What a nanobody needs to hold the EAL domain of AZC_3085

The target is the EAL domain of AZC_3085, an uncharacterized protein from Azorhizobium caulinodans.

Target sequence: RLELEMALRDVIQRRTSALSLHYQPVVSARTGGLVGFEALVRWYSETHGPVSPALFVPLAEAGGFAERLGAWVIETAISACAGWNVRRRAHGLAPWHIAINLSATEVVAPDLIERVRQTMAFHGLPPQCVCFELTESAILNQPEIAIETLSRLRALGCTTAIDDFGTGYSSLSYLQRLPMDVLKIDRSFVLDMVDNSRSREIVRVMIEMAHGLGMSVVAEGVETTGALQILRQMGCDRAQGFLFGRAMPGDVAGTLPETLA

Starting nanobody sequence: QVQLVESGGGLVQAGGSLRLSCAASGSIKSIYDAGWYRQAPGKERELVAAISPDGITNYADSVKGRFTISRDNAKNTVYLQMNSLKPEDTAVYYCNFDIIPNPKRAGVYQNYWGKGTPVTVSS

Predicted starting complex, target first:
Amino acid sequence: RLELEMALRDVIQRRTSALSLHYQPVVSARTGGLVGFEALVRWYSETHGPVSPALFVPLAEAGGFAERLGAWVIETAISACAGWNVRRRAHGLAPWHIAINLSATEVVAPDLIERVRQTMAFHGLPPQCVCFELTESAILNQPEIAIETLSRLRALGCTTAIDDFGTGYSSLSYLQRLPMDVLKIDRSFVLDMVDNSRSREIVRVMIEMAHGLGMSVVAEGVETTGALQILRQMGCDRAQGFLFGRAMPGDVAGTLPETLA
Amino acid sequence: QVQLVESGGGLVQAGGSLRLSCAASGSIKSIYDAGWYRQAPGKERELVAAISPDGITNYADSVKGRFTISRDNAKNTVYLQMNSLKPEDTAVYYCNFDIIPNPKRAGVYQNYWGKGTPVTVSS
Repeated sequence: RLELEMALRDVIQRRTSALSLHYQPVVSARTGGLVGFEALVRWYSETHGPVSPALFVPLAEAGGFAERLGAWVIETAISACAGWNVRRRAHGLAPWHIAINLSATEVVAPDLIERVRQTMAFHGLPPQCVCFELTESAILNQPEIAIETLSRLRALGCTTAIDDFGTGYSSLSYLQRLPMDVLKIDRSFVLDMVDNSRSREIVRVMIEMAHGLGMSVVAEGVETTGALQILRQMGCDRAQGFLFGRAMPGDVAGTLPETLA
Repeated sequence: QVQLVESGGGLVQAGGSLRLSCAASGSIKSIYDAGWYRQAPGKERELVAAISPDGITNYADSVKGRFTISRDNAKNTVYLQMNSLKPEDTAVYYCNFDIIPNPKRAGVYQNYWGKGTPVTVSS
């Protein structure tokens, strides 16, 4: 663990090719049309091979370099999306969107808003193409600061998403106060709903609740056409999962067809 | 505020045609994805047809080749042309739009349902 933390710190400081972003497609649930991607950080250690984000992201948090990692992620993801959208605009196509995860440490960083604004302006990516995703737990760590930051991101024109919804302990009264545009249904519910009527009803209620609060819904973990058809019946807006593709390098992502389902 | 109003339903003989319209009214800037759903008595609601802003369409297998979805963005209206109608097409038809209320935040969609228009296909 200590060796891995030191290796991660070195890779972040040196900005080597050991860190990269992969991009997982997000589609319209109704049409199968490709809407955009979620940026996912990948670390390929020379000594340990591929290191799971579930392992190394907490190490970055504990080691005090989550903000530096996050700044690189934001820059790299915005740059990639801007590049795709130059090509798409040239062909008269709607722009793709990029979803970027924010950690609890990043959401309270005092320079985040200005850094995001400058990065979007530098790369020429309109804010409406950028979505920032936070987990319930990241918001609850410092809720007043998190709400203010999310409101400021929305004021720039970005969208905000609550991620891994249904796996935490937030109250419904708290959820309605959050400045969130998107609710992401965790893969555990989506995987389970095909064979479990109780899970299916939970997913239906989440979609109805999100729509009632003025949010749209992204369902994660869609791996079968059967799961997709259930989500369509429920009026789900967006979907991602292995049915549409795994996370891939940015140059591969940019070559995907307009429809993936 | 935003209301979706279906029209064009009614009674028709098998083999006939109907054209459904769904118009969005109120303070809207544009429509993103749009779709038509139907629900027969005692059955689950199903997606019949959907269309993206770029013209990507999706149809239920039961209506392919017979139904055509189209959109007129200037009028904020979506159409469903239903040809070669069968008694099995009898249902209440609902439109469903993703509405972009603020173009400066075009990644934000709000979803609305129409009240439904009944279609009855007699044999």

Every structure and every outcome below is computed: the verdicts rest on predicted interfaces, not on measured affinities.

The first mutant carries three changes to the reference, which is always the best design so far and here is the starting nanobody. D54W is in CDR2, where D54 sits near the target's E258, another negative charge. R105I and Y109W are in CDR3, where R105 forms a salt bridge with the target's D181 and hydrogen bonds to the backbone of R154 and C158, and Y109 lies against the target's R238. Assuming this mutant were built, would it beat the reference at binding the target?

Prediction: probably not; it would fall far short, so the reference stays. The model does not settle on a binding position, so no new contacts can be read. One likely factor is that I105 has no charge to offer D181, but three changes arrive together and none can be singled out.

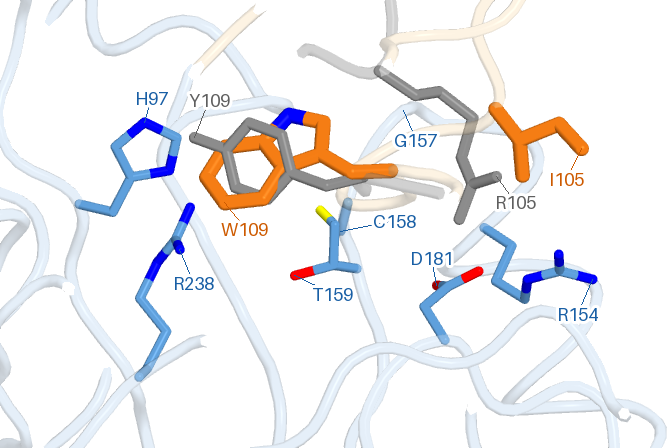
Binder changes Y109W and R105I, old side chains gray and new ones orange, laid onto the earlier design's pose near target residues R154, D181 and R238 in blue. The close-ups each come from a single predicted structure, whose polar contacts are dashed; only those that persist from model to model count as bonds in the text.

Y32 is in CDR1 of the binder and only grazes the target's V35. The mutant Y32N puts a smaller, more polar side chain there. Classify its effect on binding to the target as increased, decreased or unchanged.

Prediction: increased, and by a large margin. N32 becomes part of the reference. It makes only slight contact itself, now with the target's R238. Nearby, the binder's D33 gains a salt bridge with the target's R30, while R105 and V108 each lose a packing contact. The new salt bridge may contribute, but these contacts do not fully explain so large a gain.

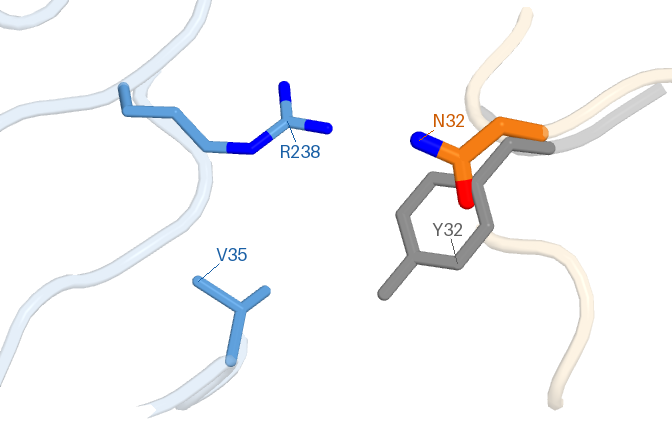
Binder change Y32N, with target residues V35 and R238.

Three binder residues change in the next mutant: D33T in CDR1, and D98W and V108G in CDR3. In the reference, D33 hydrogen-bonds to the target's S28 and pairs with R30. D98 forms salt bridges with the target's R30 and R238, though D237 is also close, and V108 rests against D181. Should this be considered a gain-of-binding mutant?

Prediction: no, it loses binding, and heavily; the reference stands. No reliable placement emerges, so the fate of each contact is unknown. A plausible reason is that two negative charges facing target arginines disappear at once, although V108G may also matter.

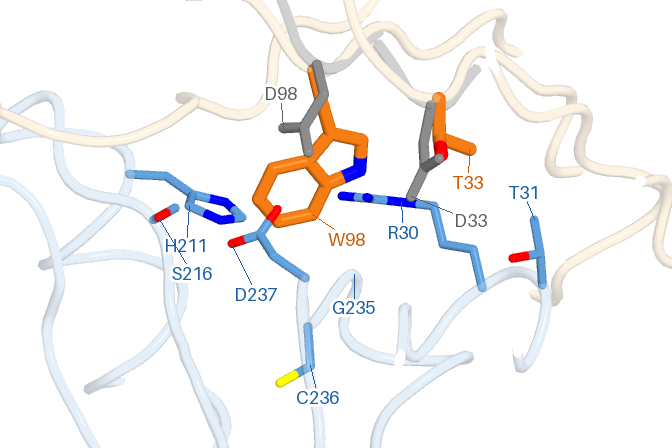
Binder changes D98W and D33T, laid onto the earlier design's pose near target residues R30, S216 and D237.

D54, in CDR2, now makes only slight contact with the target's A94. If we swap in the mutant D54S, does the binder hold onto the target any differently?

Prediction: yes, it loses hold, plainly though not drastically, and D54 is retained. S54 is shorter and keeps no lasting contact with the target. Since D54 touches so little to begin with, the contacts do not really explain the drop.

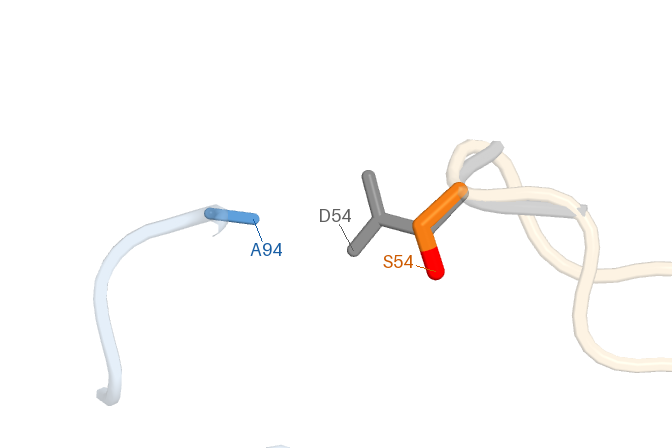
Binder change D54S, with target residue A94.

The next mutant combines D54N in CDR2 with D98E and A106P in CDR3. D54 still only brushes the target's A94, D98 pairs with R30 and R238 while lying near D237, and A106 sits against Q128. Assuming this mutant were built, would it beat the reference at binding the target?

Prediction: most likely, yes, by a clear margin, and all three changes enter the reference. N54 lightly meets the target's R88, A94 and E258. E98 keeps both salt bridges, and P106 still covers Q128. The binder's N111 gains hydrogen bonds to the target's R30 and H211, while D33 gives up its salt bridge with R30. Keeping the negative charge at 98 probably preserves that pairing, but the gain belongs to the trio, not to any one member.

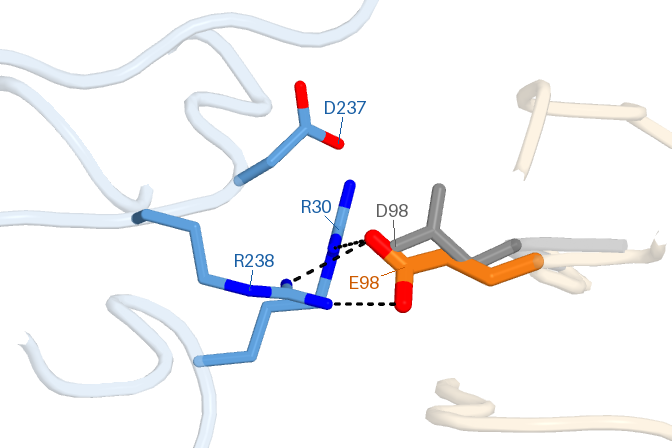
Binder change D98E, with target residues R30, D237 and R238.

This mutant carries N32F in CDR1, A50F in CDR2 and N111G in CDR3. N32 grazes the target's R238, A50 rests on R30, and N111 hydrogen-bonds to R30, H211 and D237. Classify the effect on binding to the target as increased, decreased or unchanged.

Prediction: decreased, by a large margin, so the reference is kept. F32 lies against the target's V35 and R238, and F50 still covers R30, but G111 has no lasting contact and the binder's D33 loses its salt bridge with R238. Two bulky rings may crowd the surface; the model cannot say which change does the damage.

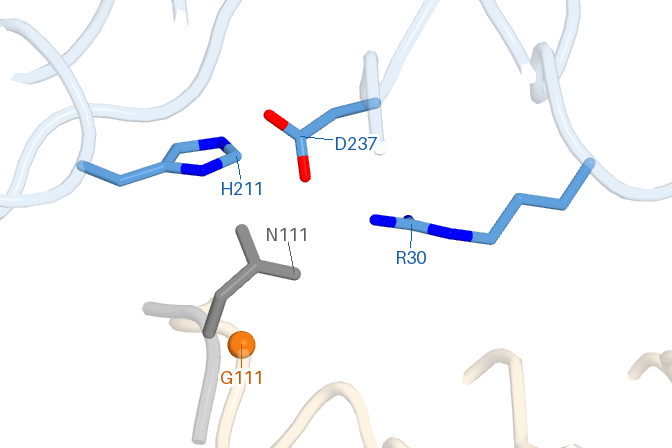
Binder change N111G, with target residues R30, H211 and D237.

D33W in CDR1 is paired with G107S in CDR3. D33 hydrogen-bonds to the target's S28 and pairs with R238, while G107 has light contact with Q128 and T159. Should this be considered a gain-of-binding mutant?

Prediction: no, it loses binding by a wide margin, and the reference remains. The modelled complex is too uncertain to show new contacts. W33 is large and uncharged, so it probably cannot replace an acid beside target arginines, but G107S is not separated from it here.

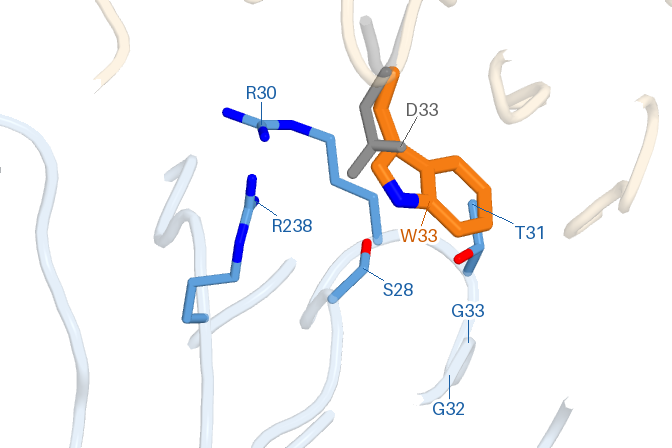
Binder change D33W, laid onto the earlier design's pose near target residues S28, R30 and R238.

N111, in CDR3, hydrogen-bonds to the target's R30, H211 and D237 and lies against H211. If we swap in the mutant N111A, does the binder hold onto the target any differently?

Prediction: not really; it holds about as well as before, and N111 stays. A111 has only faint contact with the target's R30 and D237, and the binder's D33 also loses its salt bridge with R238. The hydrogen bonds drawn at N111 therefore seem to add little to the predicted binding.

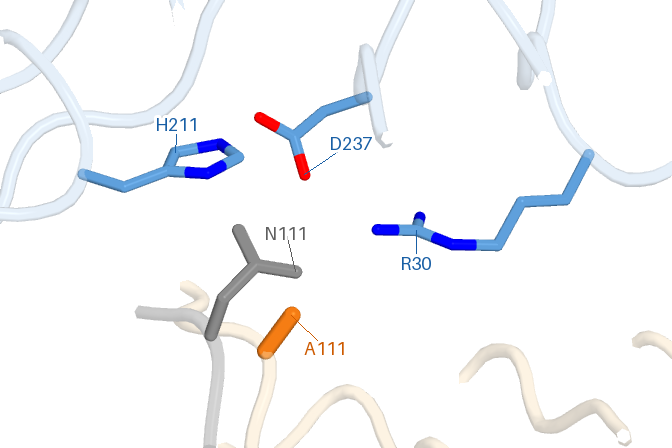
Binder change N111A, with target residues R30, H211 and D237.

Y109 sits in CDR3 and now has slight contact with the target's S216. Assuming the mutant Y109N were built, would it beat the reference at binding the target?

Prediction: probably not; it would fall far short, and Y109 is kept. N109 lightly meets the target's S216 and R238. Elsewhere, the binder's R105 loses its salt bridge with D181, its hydrogen bond to the backbone of C158 and its packing on R154. A small polar side chain probably cannot fill the space of an aromatic ring.

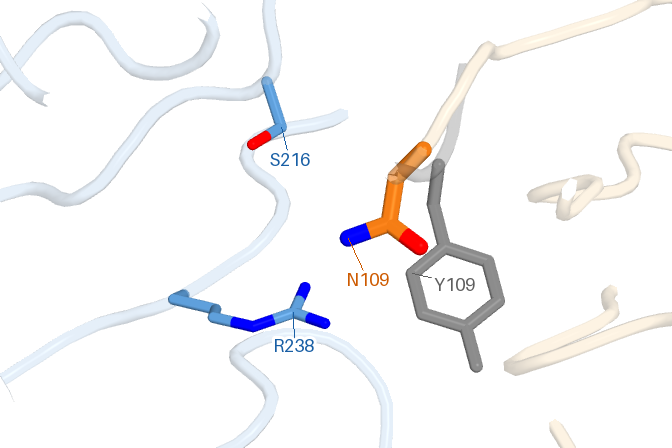
Binder change Y109N, with target residues S216 and R238.

The next mutant has D33A in CDR1 and N58T in CDR2. D33 hydrogen-bonds to the target's S28 and pairs with R238; N58 hydrogen-bonds to the backbone of R30. Classify the effect on binding to the target as increased, decreased or unchanged.

Prediction: decreased, severely, and the reference does not move. No dependable arrangement is found from which to read contacts. A33 cannot pair with an arginine, which is a likely part of the loss, but the share due to N58T is unknown.

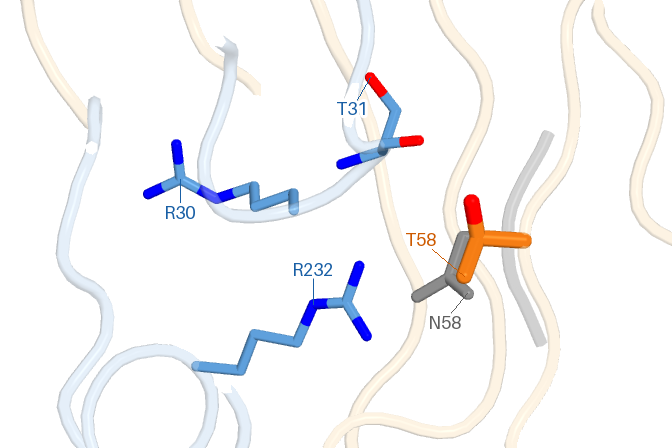
Binder change N58T, with target residues R30, T31 and R232.

Three CDR3 changes come together here: R105H, V108M and Q110R. R105 pairs with the target's D181, hydrogen-bonds to the backbone of C158 and lies along R154. V108 rests on D181, and Q110 touches G214 and hydrogen-bonds to its backbone. Should this be considered a gain-of-binding mutant?

Prediction: no, it loses binding, to a moderate degree, so none of the three is adopted. H105 hydrogen-bonds to the target's R154 but no longer pairs with D181. M108 still covers D181, R110 still touches G214, and the binder's P106 loses its contact with Q128. Histidine is shorter and usually uncharged, which may explain the missing salt bridge, though the three effects remain mixed.

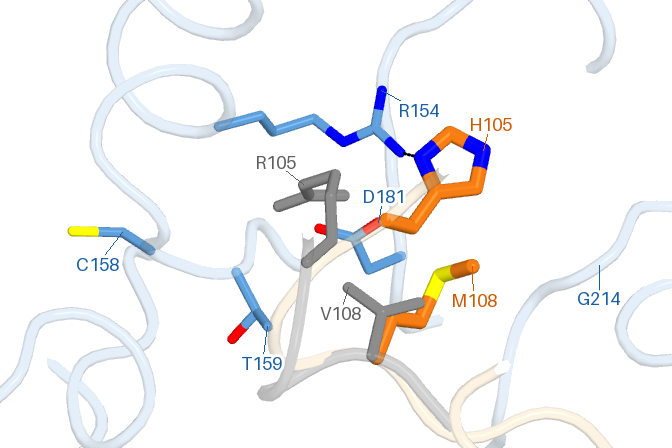
Binder changes R105H and V108M, with target residues R154, C158 and D181.

D33 in CDR1, bonded to the target's S28 and paired with R238, is lengthened in the mutant D33E. If we swap it in, does the binder hold onto the target any differently?

Prediction: not really; the two are about even, and D33 stays. E33 hydrogen-bonds to the target's S28 and T31 and pairs with both R30 and R238. The negative charge is preserved, which probably explains why little changes, even with extra contacts drawn.

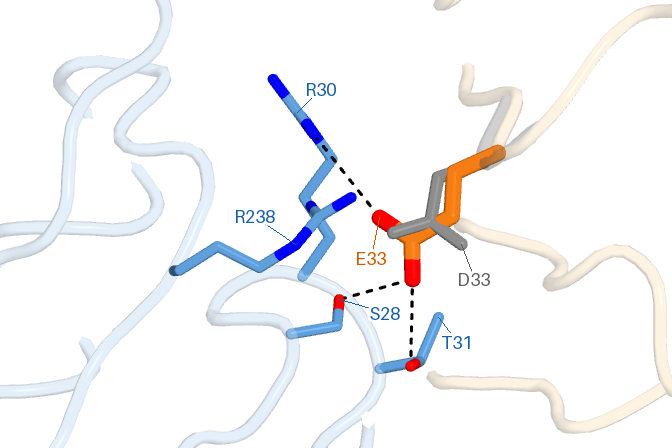
Binder change D33E, with target residues S28, R30, T31 and R238.

P101L and Y109F both lie in CDR3. P101 has no lasting contact with the target, and Y109 only skims S216. Assuming this mutant were built, would it beat the reference at binding the target?

Prediction: most likely, yes, by a clear margin, and both changes join the reference. L101 still has no lasting contact, whereas F109 lies against the target's S216, D237 and R238. The binder's R45, in the framework, gains hydrogen bonds to the backbone of Q233 and M234. The ring without its hydroxyl may settle better here, but the pair is not tested apart.

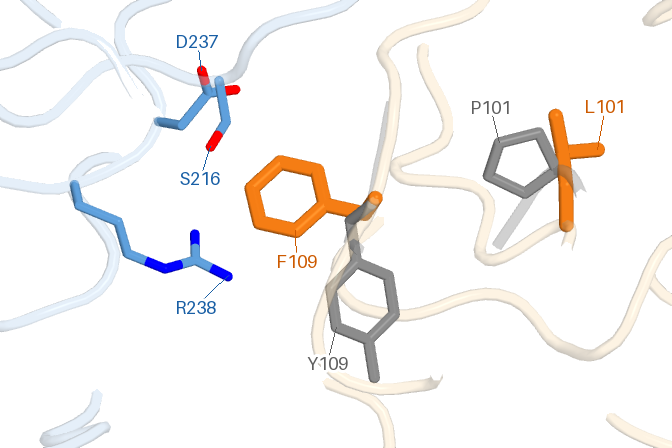
Binder changes Y109F and P101L, with target residues S216, D237 and R238.

G107, in CDR3, has light contact with the target's Q128 and T159. For the mutant G107S, classify the effect on binding to the target as increased, decreased or unchanged.

Prediction: unchanged, so G107 remains. S107 hydrogen-bonds to the backbone of the target's Q128 and rests against that residue. The added contact brings no predicted benefit, and the contacts do not show why.

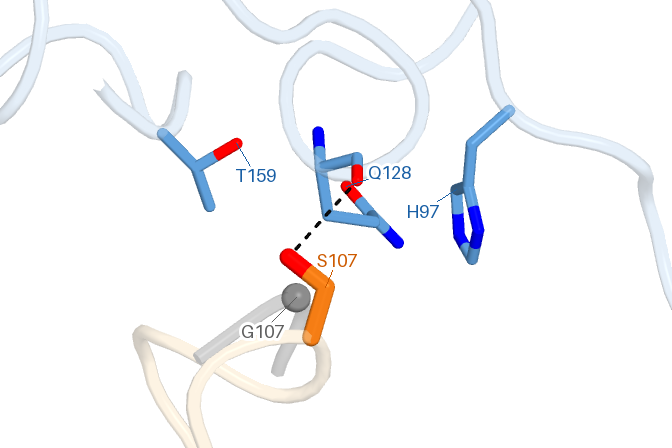
Binder change G107S, with target residues H97, Q128 and T159.

N111 in CDR3 still hydrogen-bonds to the target's R30, H211 and D237. N111D keeps nearly the same size but adds a negative charge. Should it be considered a gain-of-binding mutant?

Prediction: no, it loses binding, and heavily; N111 is kept. D111 forms a salt bridge with the target's R30 and keeps its contact with H211, but it now sits near D237. Repulsion between those two acids is a likely cost.

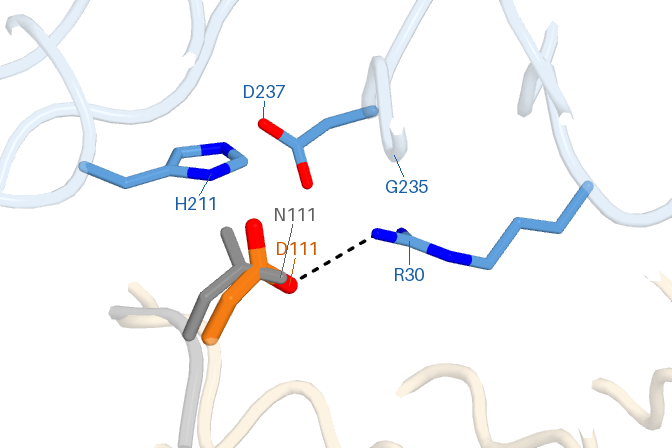
Binder change N111D, with target residues R30, H211 and D237.

P106Y and N111R are both in CDR3. P106 covers the target's Q128, and N111 hydrogen-bonds to R30, H211 and D237. If we swap in this mutant, does the binder hold onto the target any differently?

Prediction: yes, it loses hold by a wide margin, and the reference is unchanged. Y106 still covers the target's Q128. R111 pairs with D237 but sits near R30, another positive charge. The binder's R45 loses its hydrogen bond to the backbone of M234, and Q110 loses its contact with G214. Repulsion at R30 may contribute, but the bulkier Y106 is an equally open explanation.

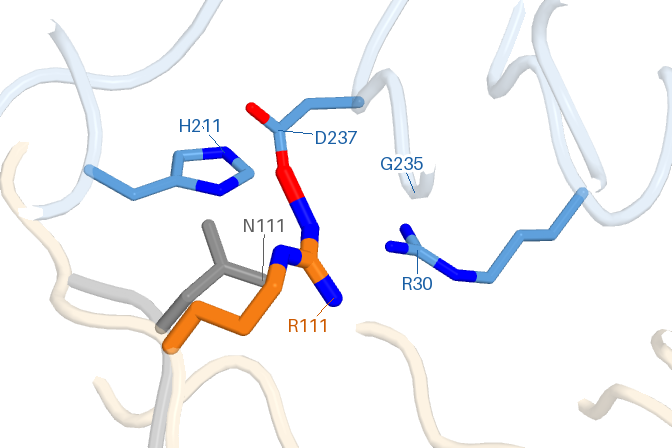
Binder change N111R, with target residues R30, H211 and D237.

The best design overall is therefore the reference carrying Y32N, D54N, D98E, P101L, A106P and Y109F, predicted to be far better than the starting nanobody.

Final nanobody sequence: QVQLVESGGGLVQAGGSLRLSCAASGSIKSINDAGWYRQAPGKERELVAAISPNGITNYADSVKGRFTISRDNAKNTVYLQMNSLKPEDTAVYYCNFEIILNPKRPGVFQNYWGKGTPVTVSS

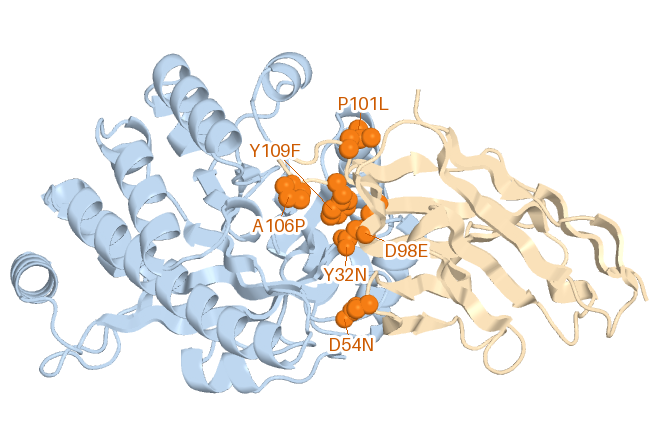
The whole final complex, target pale blue and binder pale orange, with the side chains that differ from the start shown as orange spheres.

What does this target want from a binder? The predictions favor negative charge facing the target's arginines R30 and R238. At position 33, aspartate and glutamate come out even, while every mutant with an uncharged residue there falls far behind, always alongside other changes. At 98, glutamate keeps the salt bridges of aspartate and belongs to an improved trio; tryptophan appears only in a failed one.

Position 105 favors arginine, which reaches the target's D181 and the backbone of C158. Both mutants that replace it do worse, though never with that change alone. Position 109 favors an aromatic ring of moderate size: asparagine alone is very costly, phenylalanine belongs to an improved pair, and tryptophan to a failed trio.

Position 111 favors a neutral side chain. Asparagine and alanine are about equal, aspartate alone is very harmful, and arginine fails alongside P106Y. Asparagine at 32 is strongly favored over tyrosine. At 54, serine is worse than aspartate, while asparagine is supported only as part of a group. Proline at 106 also comes from that group, and position 107 accepts glycine or serine.

The things to avoid are losing the acid at 33, adding charge at 111, and shrinking the ring at 109. Extra contacts are no guarantee either: E33 and S107 both gain some without any predicted improvement.